# Reading a nanobody interface with an S1 domain protein, mutation by mutation

The target, an S1 RNA-binding domain-containing protein from Actinomycetes (possibly just one domain of it): MTSCRARVRTVPPDRRLCGLRSATAADWAEQHHDVAMVGETRSGRSDVLPRPPCRPRNDYMPNPALNERELAFLRTLRRGQVITGRVIEIADFGVTFVDIGGFTAMINIPELSWRRVDHPADVVTVGQEVTAEVLDVDVERGRVPLSLKALQKDPLLDLRQQIGRAVTGSVTKVAPIGAFVRIEDATNGFEGLVPSSELADRDVKPGDILTVEIVRVDLSRRRIELALRAGRA

The starting binder, a nanobody of 119 residues: QVQLQESGGGLVQAGGSLRLSCAASGIDISRSIAAWYRQTPGKQRERIAIISSTGFRIYVDSVKGRFTISRDDAKNTMYLQMNSLIPEDTAVYYCNLLSTAGDDLEYFWGRGTQVTVSS

In silico complex, binder last:
């Protein structure tokens, strides 16, 4: 049983796309690297554990396998089940630990909210009771990942119903593929792309206000395609 | 390497008190969730108390009000104060850490210490 290197990629690129946020300029530009900027190894490589340092087995006190009581409890859980628990810890990597009746479950940052979460403490507090959906029951590793956002409506679904609607947005970045425009304001507004072909010869700069039309919403990639509204220029 | 060493167990009369200690080496407990488990003969180990890195505590009903889990991060040690002991508290008591720091999400266990409560 050798497990101490569970955490691997410091930040999977797709994790940044949760909540109301749509794909950013970096996400669009880094498409071929959104899986692993790291090539599977990382910083801290030289300090990475050879499996042994994380082995308390040197004192022959390894992490015990789940006992029968714990196994019986895990057998009562189902993927998709809604449960309540109490937040007990927010760890350095943003993992939120939740006590669910004598077993410690976890919520990863992307599962806290459909909105962008900079820090879990912005969404949950130690001691807070939460209601979450069970994403999986990993008996082999003794882990139960939970999701708060699974019980929340995906706000990008509402935007898809507004295809064809004109909105005003501000340019956040200009890149060779086009101009990124923030629509529906606040800290968690959507950001979409006006492709270069739609800009023609306009000189668009960050901060410019554009009237754009929502053309396409890709839920799986969380991308919003925009077009300049022809009726105003 | 991580080592957890329990101490403070022993024989005590019903109604008495004991304080268990769990000294850690090779790991900084200040960034860990700490817990006490116990195992009675013929039964599986059960978690009876847990304390977060910020001091938030949860107890099972059978010990609530009688046991207090605590931590002293400067000494890298956690404790279980056991008051009003009853014979049903007789068990091997284990300390446990879940590291929430660095690269590791791993549980560490002590060797256990026997507590025997006589009537």
């Amino acid at each position: 049983m050798t497990s101490c290197r569970a955490r691997v990629r410091t930040v999977p690129p797709d994790r940044r796309l949760c909540g109301l946020r749509s794909a950013t300029a970096a996400d669009w530009a880094e498409q071929h690297h959104d899986v692993a900027m790291v090539g599977e190894t990382r910083s801290g490589r030289s300090d990475v554990l050879p499996r042994p340092p994380c082995r308390p087995r040197n004192d022959y006190m390894p992490n015990p396998a789940l006992n029968e009581r714990e196994l019986a409890f895990l057998r009562t859980l189902r993927r998709g089940q809604v449960i309540t628990g109490r937040v007990i810890e927010i760890a350095d990597f943003g993992v939120t630990f939740v006590d669910i009746g004598g077993f410690t479950a976890m919520i990863n940052i992307p599962e806290l909210s459909w909105r962008r979460v900079d820090h879990p403490a912005d969404v949950v507090t130690v001691g807070q009771e939460v209601t979450a959906e069970v994403l999986d029951v990993d008996v082999e590793r003794g882990r139960v990942p939970l999701s708060l956002k699974a019980l929340q409506k995906d706000p990008l679904l509402d935007l898809r119903q507004q295809i064809g609607r004109a909105v005003t947005g501000s340019v956040t970045k200009v890149a060779p593929i086009g101009a990124f425009v923030r629509i529906e304001d606040a800290t968690n507004g959507f950001e979409g792309l006006v492709p270069s072909s739609e800009l023609a010869d306009r000189d668009v700069k960050p901060g410019d206000i554009l009237t754009v039309e929502i053309v396409r919403v890709d839920l799986s990639r969380r991308r919003i395609e925009l077009a300049l509204r022809a009726g105003r220029a | 390497q991580v080592q957890l060493q329990e101490s403070g167990g022993g024989l005590v009369q019903a109604g008495g008190s004991l304080r268990l200690s769990c000294a850690a080496s090779g790991i900084d407990i200040s960034r860990s969730i700490a817990a006490w488990y116990r195992q009675t003969p013929g039964k599986q180990r059960e978690r009876i108390a847990i304390i977060s890195s910020t001091g938030f505590r949860i107890y099972v009903d059978s010990v609530k009000g009688r046991f207090t889990i605590s931590r002293d991060d400067a000494k890298n040690t956690m404790y279980l104060q056991m008051n009003s002991l009853i014979p049903e508290d007789t068990a091997v008591y284990y300390c446990n850490l879940l590291s929430t720091a660095g690269d590791d999400l791993e549980y560490f266990w002590g060797r256990g210490t026997q507590v025997t409560v006589s009537s």

The site centred on target strands bearing the hydrophobic I88 and F97 and the acidic E89 and D99. The nanobody's CDR loops lay over this surface, with I33, L98, T100 and L105 gathered around target F97. Its framework reached target N67, E68 and R69, where a loop runs into a helix.

Residues are numbered sequentially along each chain, not by an antibody scheme. All structures and effects on binding described here were computed, and none was measured. Each step was made from, and compared with, the working design, meaning the best one up to that point.

## 1. Y107N

Replacing Y107 in CDR3 with asparagine left predicted binding about the same. The pose moved, but neither the aromatic ring nor the small amide held a steady contact with the target, which suggests that the tyrosine had contributed little. The starting sequence remained the working design.

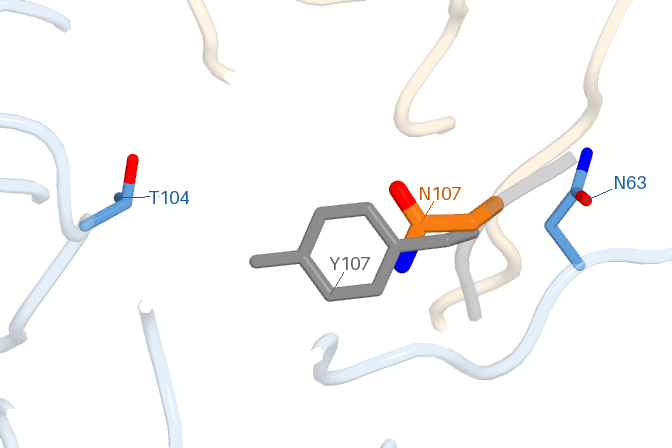
Y107N near target N63 and T104, with the old side chain gray, the new one orange and target residues blue. Only one of the repeated predictions is pictured each time, with dashes for its possible hydrogen bonds; a bond that most other predictions lack is treated as absent in the text.

## 2. L105W and Y107R

With L105W and Y107R together in CDR3, the modelled interaction got stronger. L105 had rested against target F97 alone, whereas tryptophan reached V95, F97, M106 and R143. The new arginine formed a salt bridge with target E70 from a previously idle position. As the pose shifted, binder Y37 gained a hydrogen bond to E70, and binder Q44 and L98 settled against target R69 and T104, respectively.

A broad indole suits a largely hydrophobic patch, and arginine complements glutamate, so either mutation could have helped. Both entered the working design.

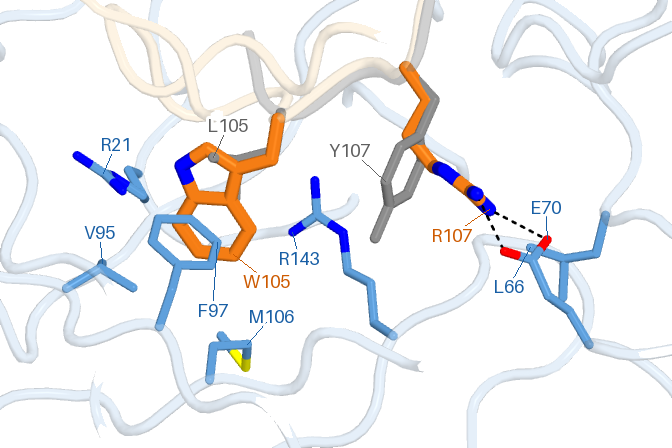
L105W and Y107R with target E70, V95, F97, M106 and R143, the old binder laid onto the new pose.

## 3. S53K

S53K, in CDR2, was predicted to diminish binding sharply. Serine had hydrogen-bonded to target E89 through both backbone and side chain. Lysine kept the backbone bond, lay against E89 and formed a salt bridge with it, while the pose moved and binder R31 lost its salt bridge to target D92.

Even with new contacts from CDR3 to target R143, complementary charge was not enough. The long lysine may have fitted poorly where a short hydroxyl had served, and S53 stayed.

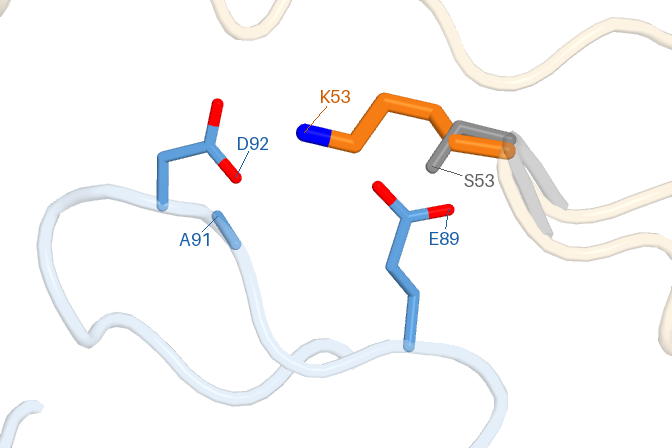
S53K with target E89, A91 and D92, the old binder laid onto the new pose.

## 4. G102R and D104L

The CDR3 pair G102R and D104L came out roughly level by the score. Arginine leaned on target F93, which glycine had only grazed. Leucine made no lasting contact, giving up the backbone hydrogen bond from binder D104 to target R143. Gain and loss may have cancelled in the shifted pose, or both may have been minor. Neither mutation was kept.

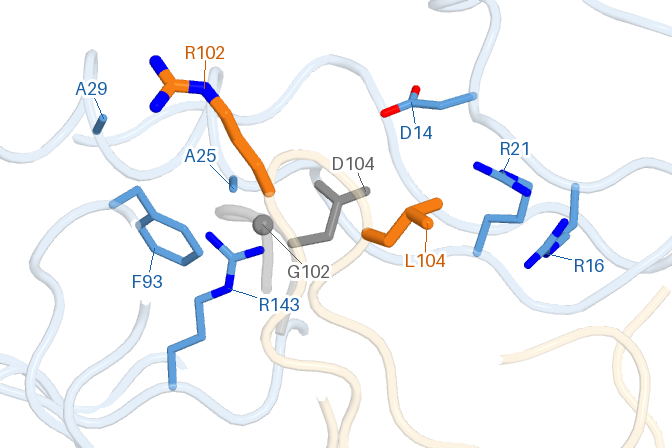
G102R and D104L, with target F93 and R143 among the surrounding residues.

## 5. S52M

The CDR2 mutation S52M made the modelled interaction far weaker. Serine had hydrogen-bonded to the backbone of target I88. With methionine, no reliable pose emerged, so its contacts could not be read. One plausible explanation is that the larger side chain had no room so close to the target strand. The working design retained S52.

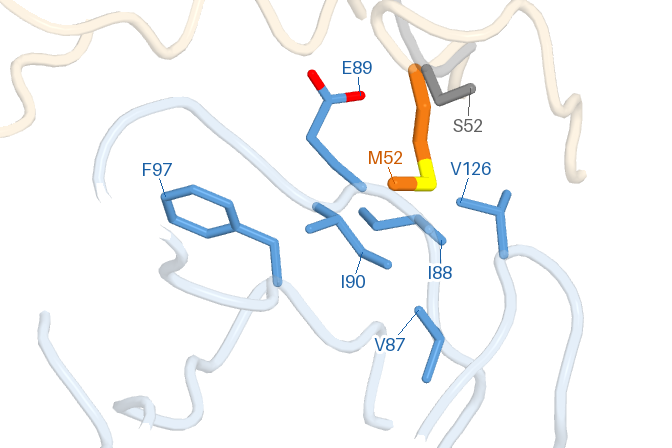
S52M near target V87, I88, E89 and F97, the variant laid onto the earlier design's pose.

## 6. G102D

G102D, alone in CDR3, was predicted to boost binding. Its own contacts did not explain why, since aspartate merely brushed target F93, as glycine had. The pose shifted, however: binder Y37 packed against target E70, W105 made a backbone hydrogen bond to target R143, and R107 met target L66. The salt bridge between binder R31 and target D92 disappeared.

Replacing a flexible glycine may have favored a loop shape that seated its neighbors better. D102 joined W105 and R107 in the working design.

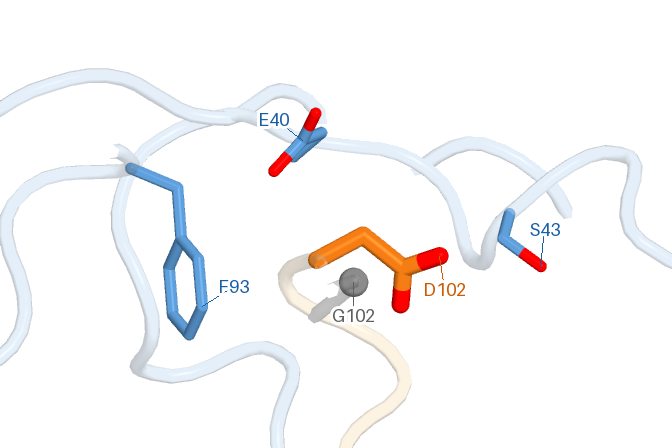
G102D with target E40, S43 and F93, the old binder laid onto the new pose.

## 7. I58L

Exchanging I58 for leucine in CDR2 made no appreciable difference to predicted binding. Both isomers packed against target D99, and leucine also reached R86. The position apparently accepted either hydrophobic shape, and I58 was left in place.

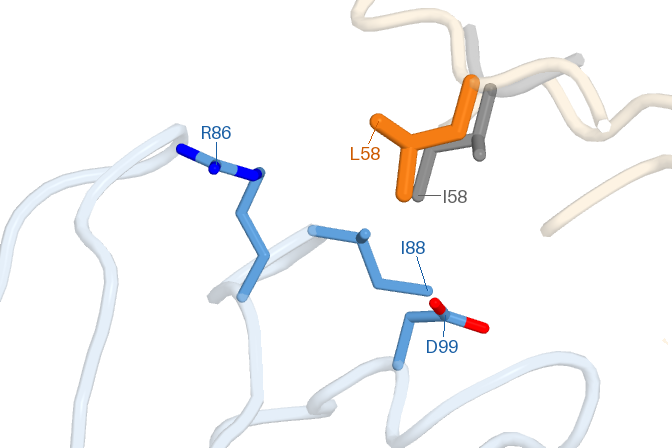
I58L beside target R86, I88 and D99.

## 8. S53T and T100L

Combining S53T in CDR2 with T100L in CDR3 gave a design neither superior nor inferior by the score. T53 preserved both of serine's hydrogen bonds to target E89 and added packing against it. L100 gave up threonine's hydrogen bond to E89, still lay against E89 and F97, and extended to target F93.

In the altered pose, binder D104 and R107 formed salt bridges with target R143 and E70, respectively, while Y37, L98 and R107 each lost some packing. The exchanges seemed to balance, and neither mutation was carried forward.

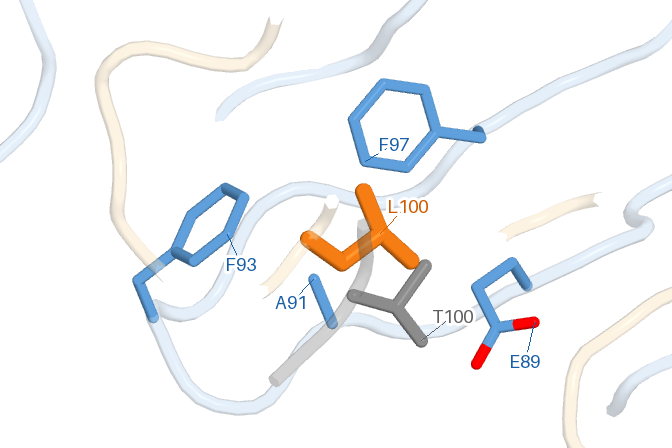
T100L with target E89, A91, F93 and F97.

## 9. A101S

A101S, in CDR3, left the modelled interaction essentially unchanged. Although the pose moved, alanine and serine both only skimmed target F93. The added hydroxyl evidently found no partner on the target, and A101 stayed.

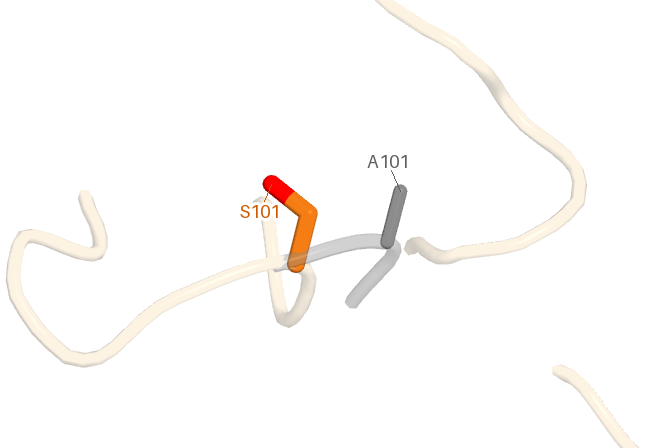
A101S, with no target residue close enough to be drawn.

## 10. I29L and T100L

Pairing I29L in CDR1 with T100L had little effect on predicted binding. Binder position 29 had no stable target contact with either side chain. L100 again traded the hydrogen bond to target E89 for packing on F93, and the pose shifted, with the same packing losses and R107 salt bridge as in step 8.

That repetition suggests that T100L drove the rearrangement, although it was never tested alone. The working design did not change.

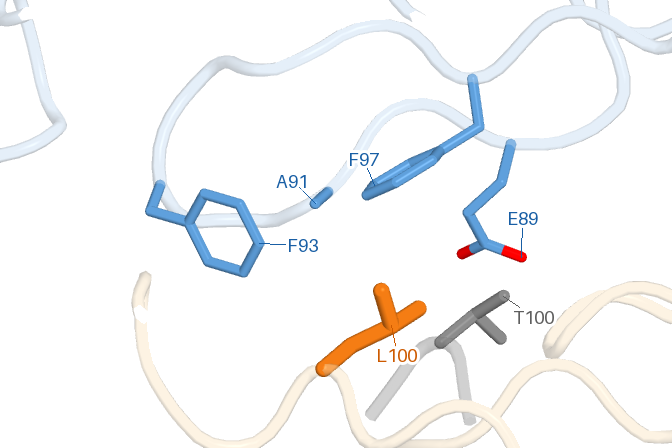
T100L, from the variant also carrying I29L, with target E89, A91, F93 and F97.

## 11. S52G and D103S

S52G in CDR2 and D103S in CDR3 together scored about even with the working design. Glycine lost the hydrogen bond to the backbone of target I88 and barely reached I88 and E89. Serine at binder position 103 packed against target F93 just as aspartate had, so that contact did not seem to require a charge. The pose shifted and binder T100 let go of E89. Neither mutation was adopted.

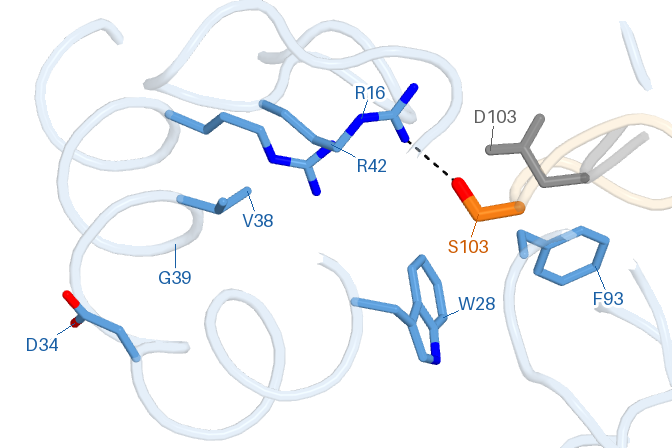
D103S with target F93 and surrounding residues including R16, W28 and R42.

## 12. S53L

S53L, in CDR2, proved markedly inferior by the score. Leucine kept the backbone hydrogen bond to target E89 and packed against it, but had no hydroxyl for the second bond. With the change in pose, binder T100 lost E89 and R107 lost target L66.

Lysine and leucine had now both fared badly here, while threonine had been tolerated alongside T100L. The likely preference was for a small side chain able to offer E89 a hydroxyl, so S53 was retained.

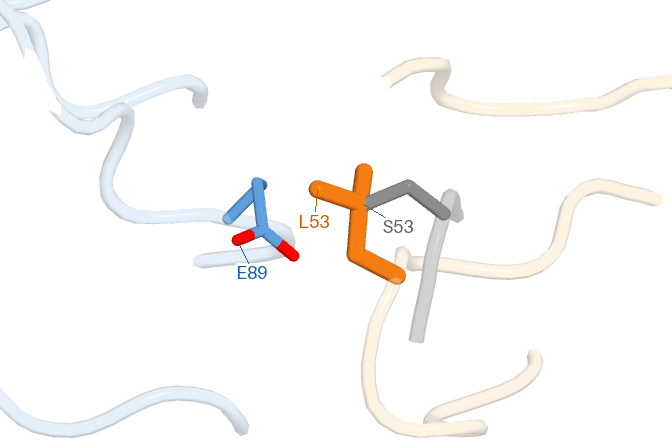
S53L beside target E89.

## 13. F56T

F56T, in CDR2, was predicted to diminish binding greatly. The phenyl ring had covered target R86, I88, V126 and G127, whereas threonine made only glancing contact with I88 and V126. The pose moved, restoring the salt bridge from binder R31 to target D92 but costing Y37 its packing on target E70 and R107 its packing on target L66 and F103.

A small polar residue probably could not replace the ring's broad nonpolar surface. F56 remained in the working design.

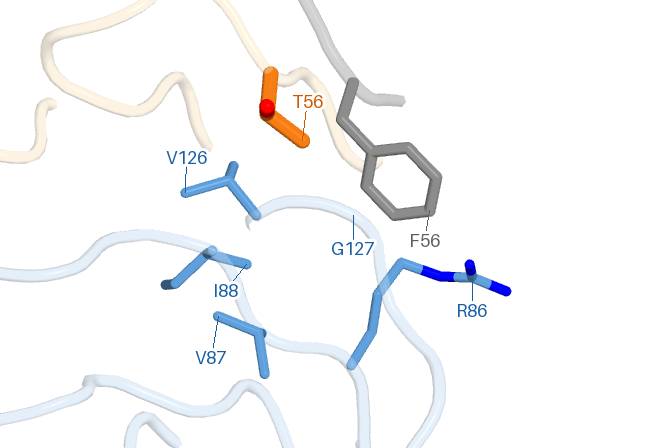
F56T with target R86, V87, I88, V126 and G127.

## 14. S52G

On its own, S52G left predicted binding much as it was. The hydrogen bond to the backbone of target I88 vanished again, as did the contacts of binder T100 with target E89, while binder I50 came to rest against I88.

Serine's hydrogen bond therefore looked dispensable, which pointed to bulk as the likelier problem with methionine in step 5. The mutation was not kept.

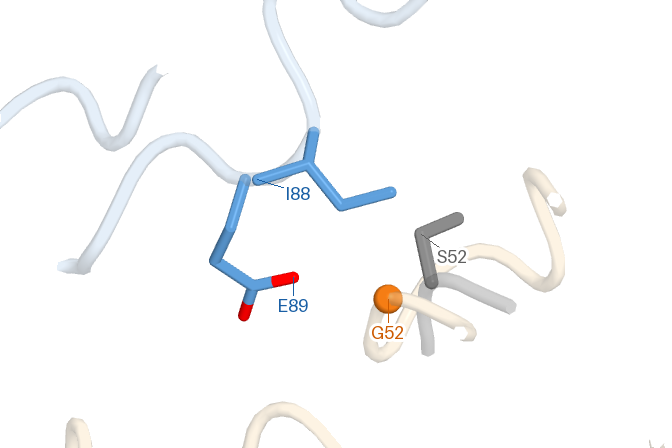
S52G beside target I88 and E89.

## What the target wants from a binder

The best design overall came from step 6 and carried G102D, L105W and Y107R: QVQLQESGGGLVQAGGSLRLSCAASGIDISRSIAAWYRQTPGKQRERIAIISSTGFRIYVDSVKGRFTISRDDAKNTMYLQMNSLIPEDTAVYYCNLLSTADDDWERFWGRGTQVTVSS

It was far superior to the starting nanobody by the score, although its predicted interface was only moderately confident.

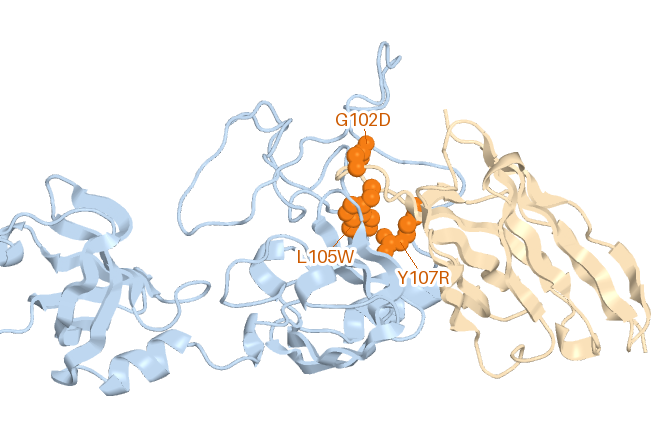
The whole final complex, with the target pale blue, the binder pale orange and side chains that differ from the start as orange spheres.

In CDR2, the predictions favored a large hydrophobic side chain at position 56, where phenylalanine covered target R86, I88, V126 and G127. They favored a small hydroxyl residue at 53, facing target E89, and a small residue at 52, where serine and glycine both served.

In CDR3, they favored aspartate over glycine at 102, apparently for an indirect effect, and W105 with R107 as a pair. In the best design, W105 spread over target F93, F97, M106 and R143. R107 packed against target L66 and F103 and hydrogen-bonded to the backbone of target T104 and G142, while its salt bridge to E70 came and went among variants.

Binder I33 and L98 also packed on target F97, and framework E46 and R47 kept salt bridges with target R69 and D99, respectively, but these positions were never varied. Conservative mutations at binder positions 29, 58 and 101 offered no predicted gain.

The modelled interface argued against bulk at 52, against long side chains at 53 even with a complementary charge, and against trading the ring at 56 for a small polar group.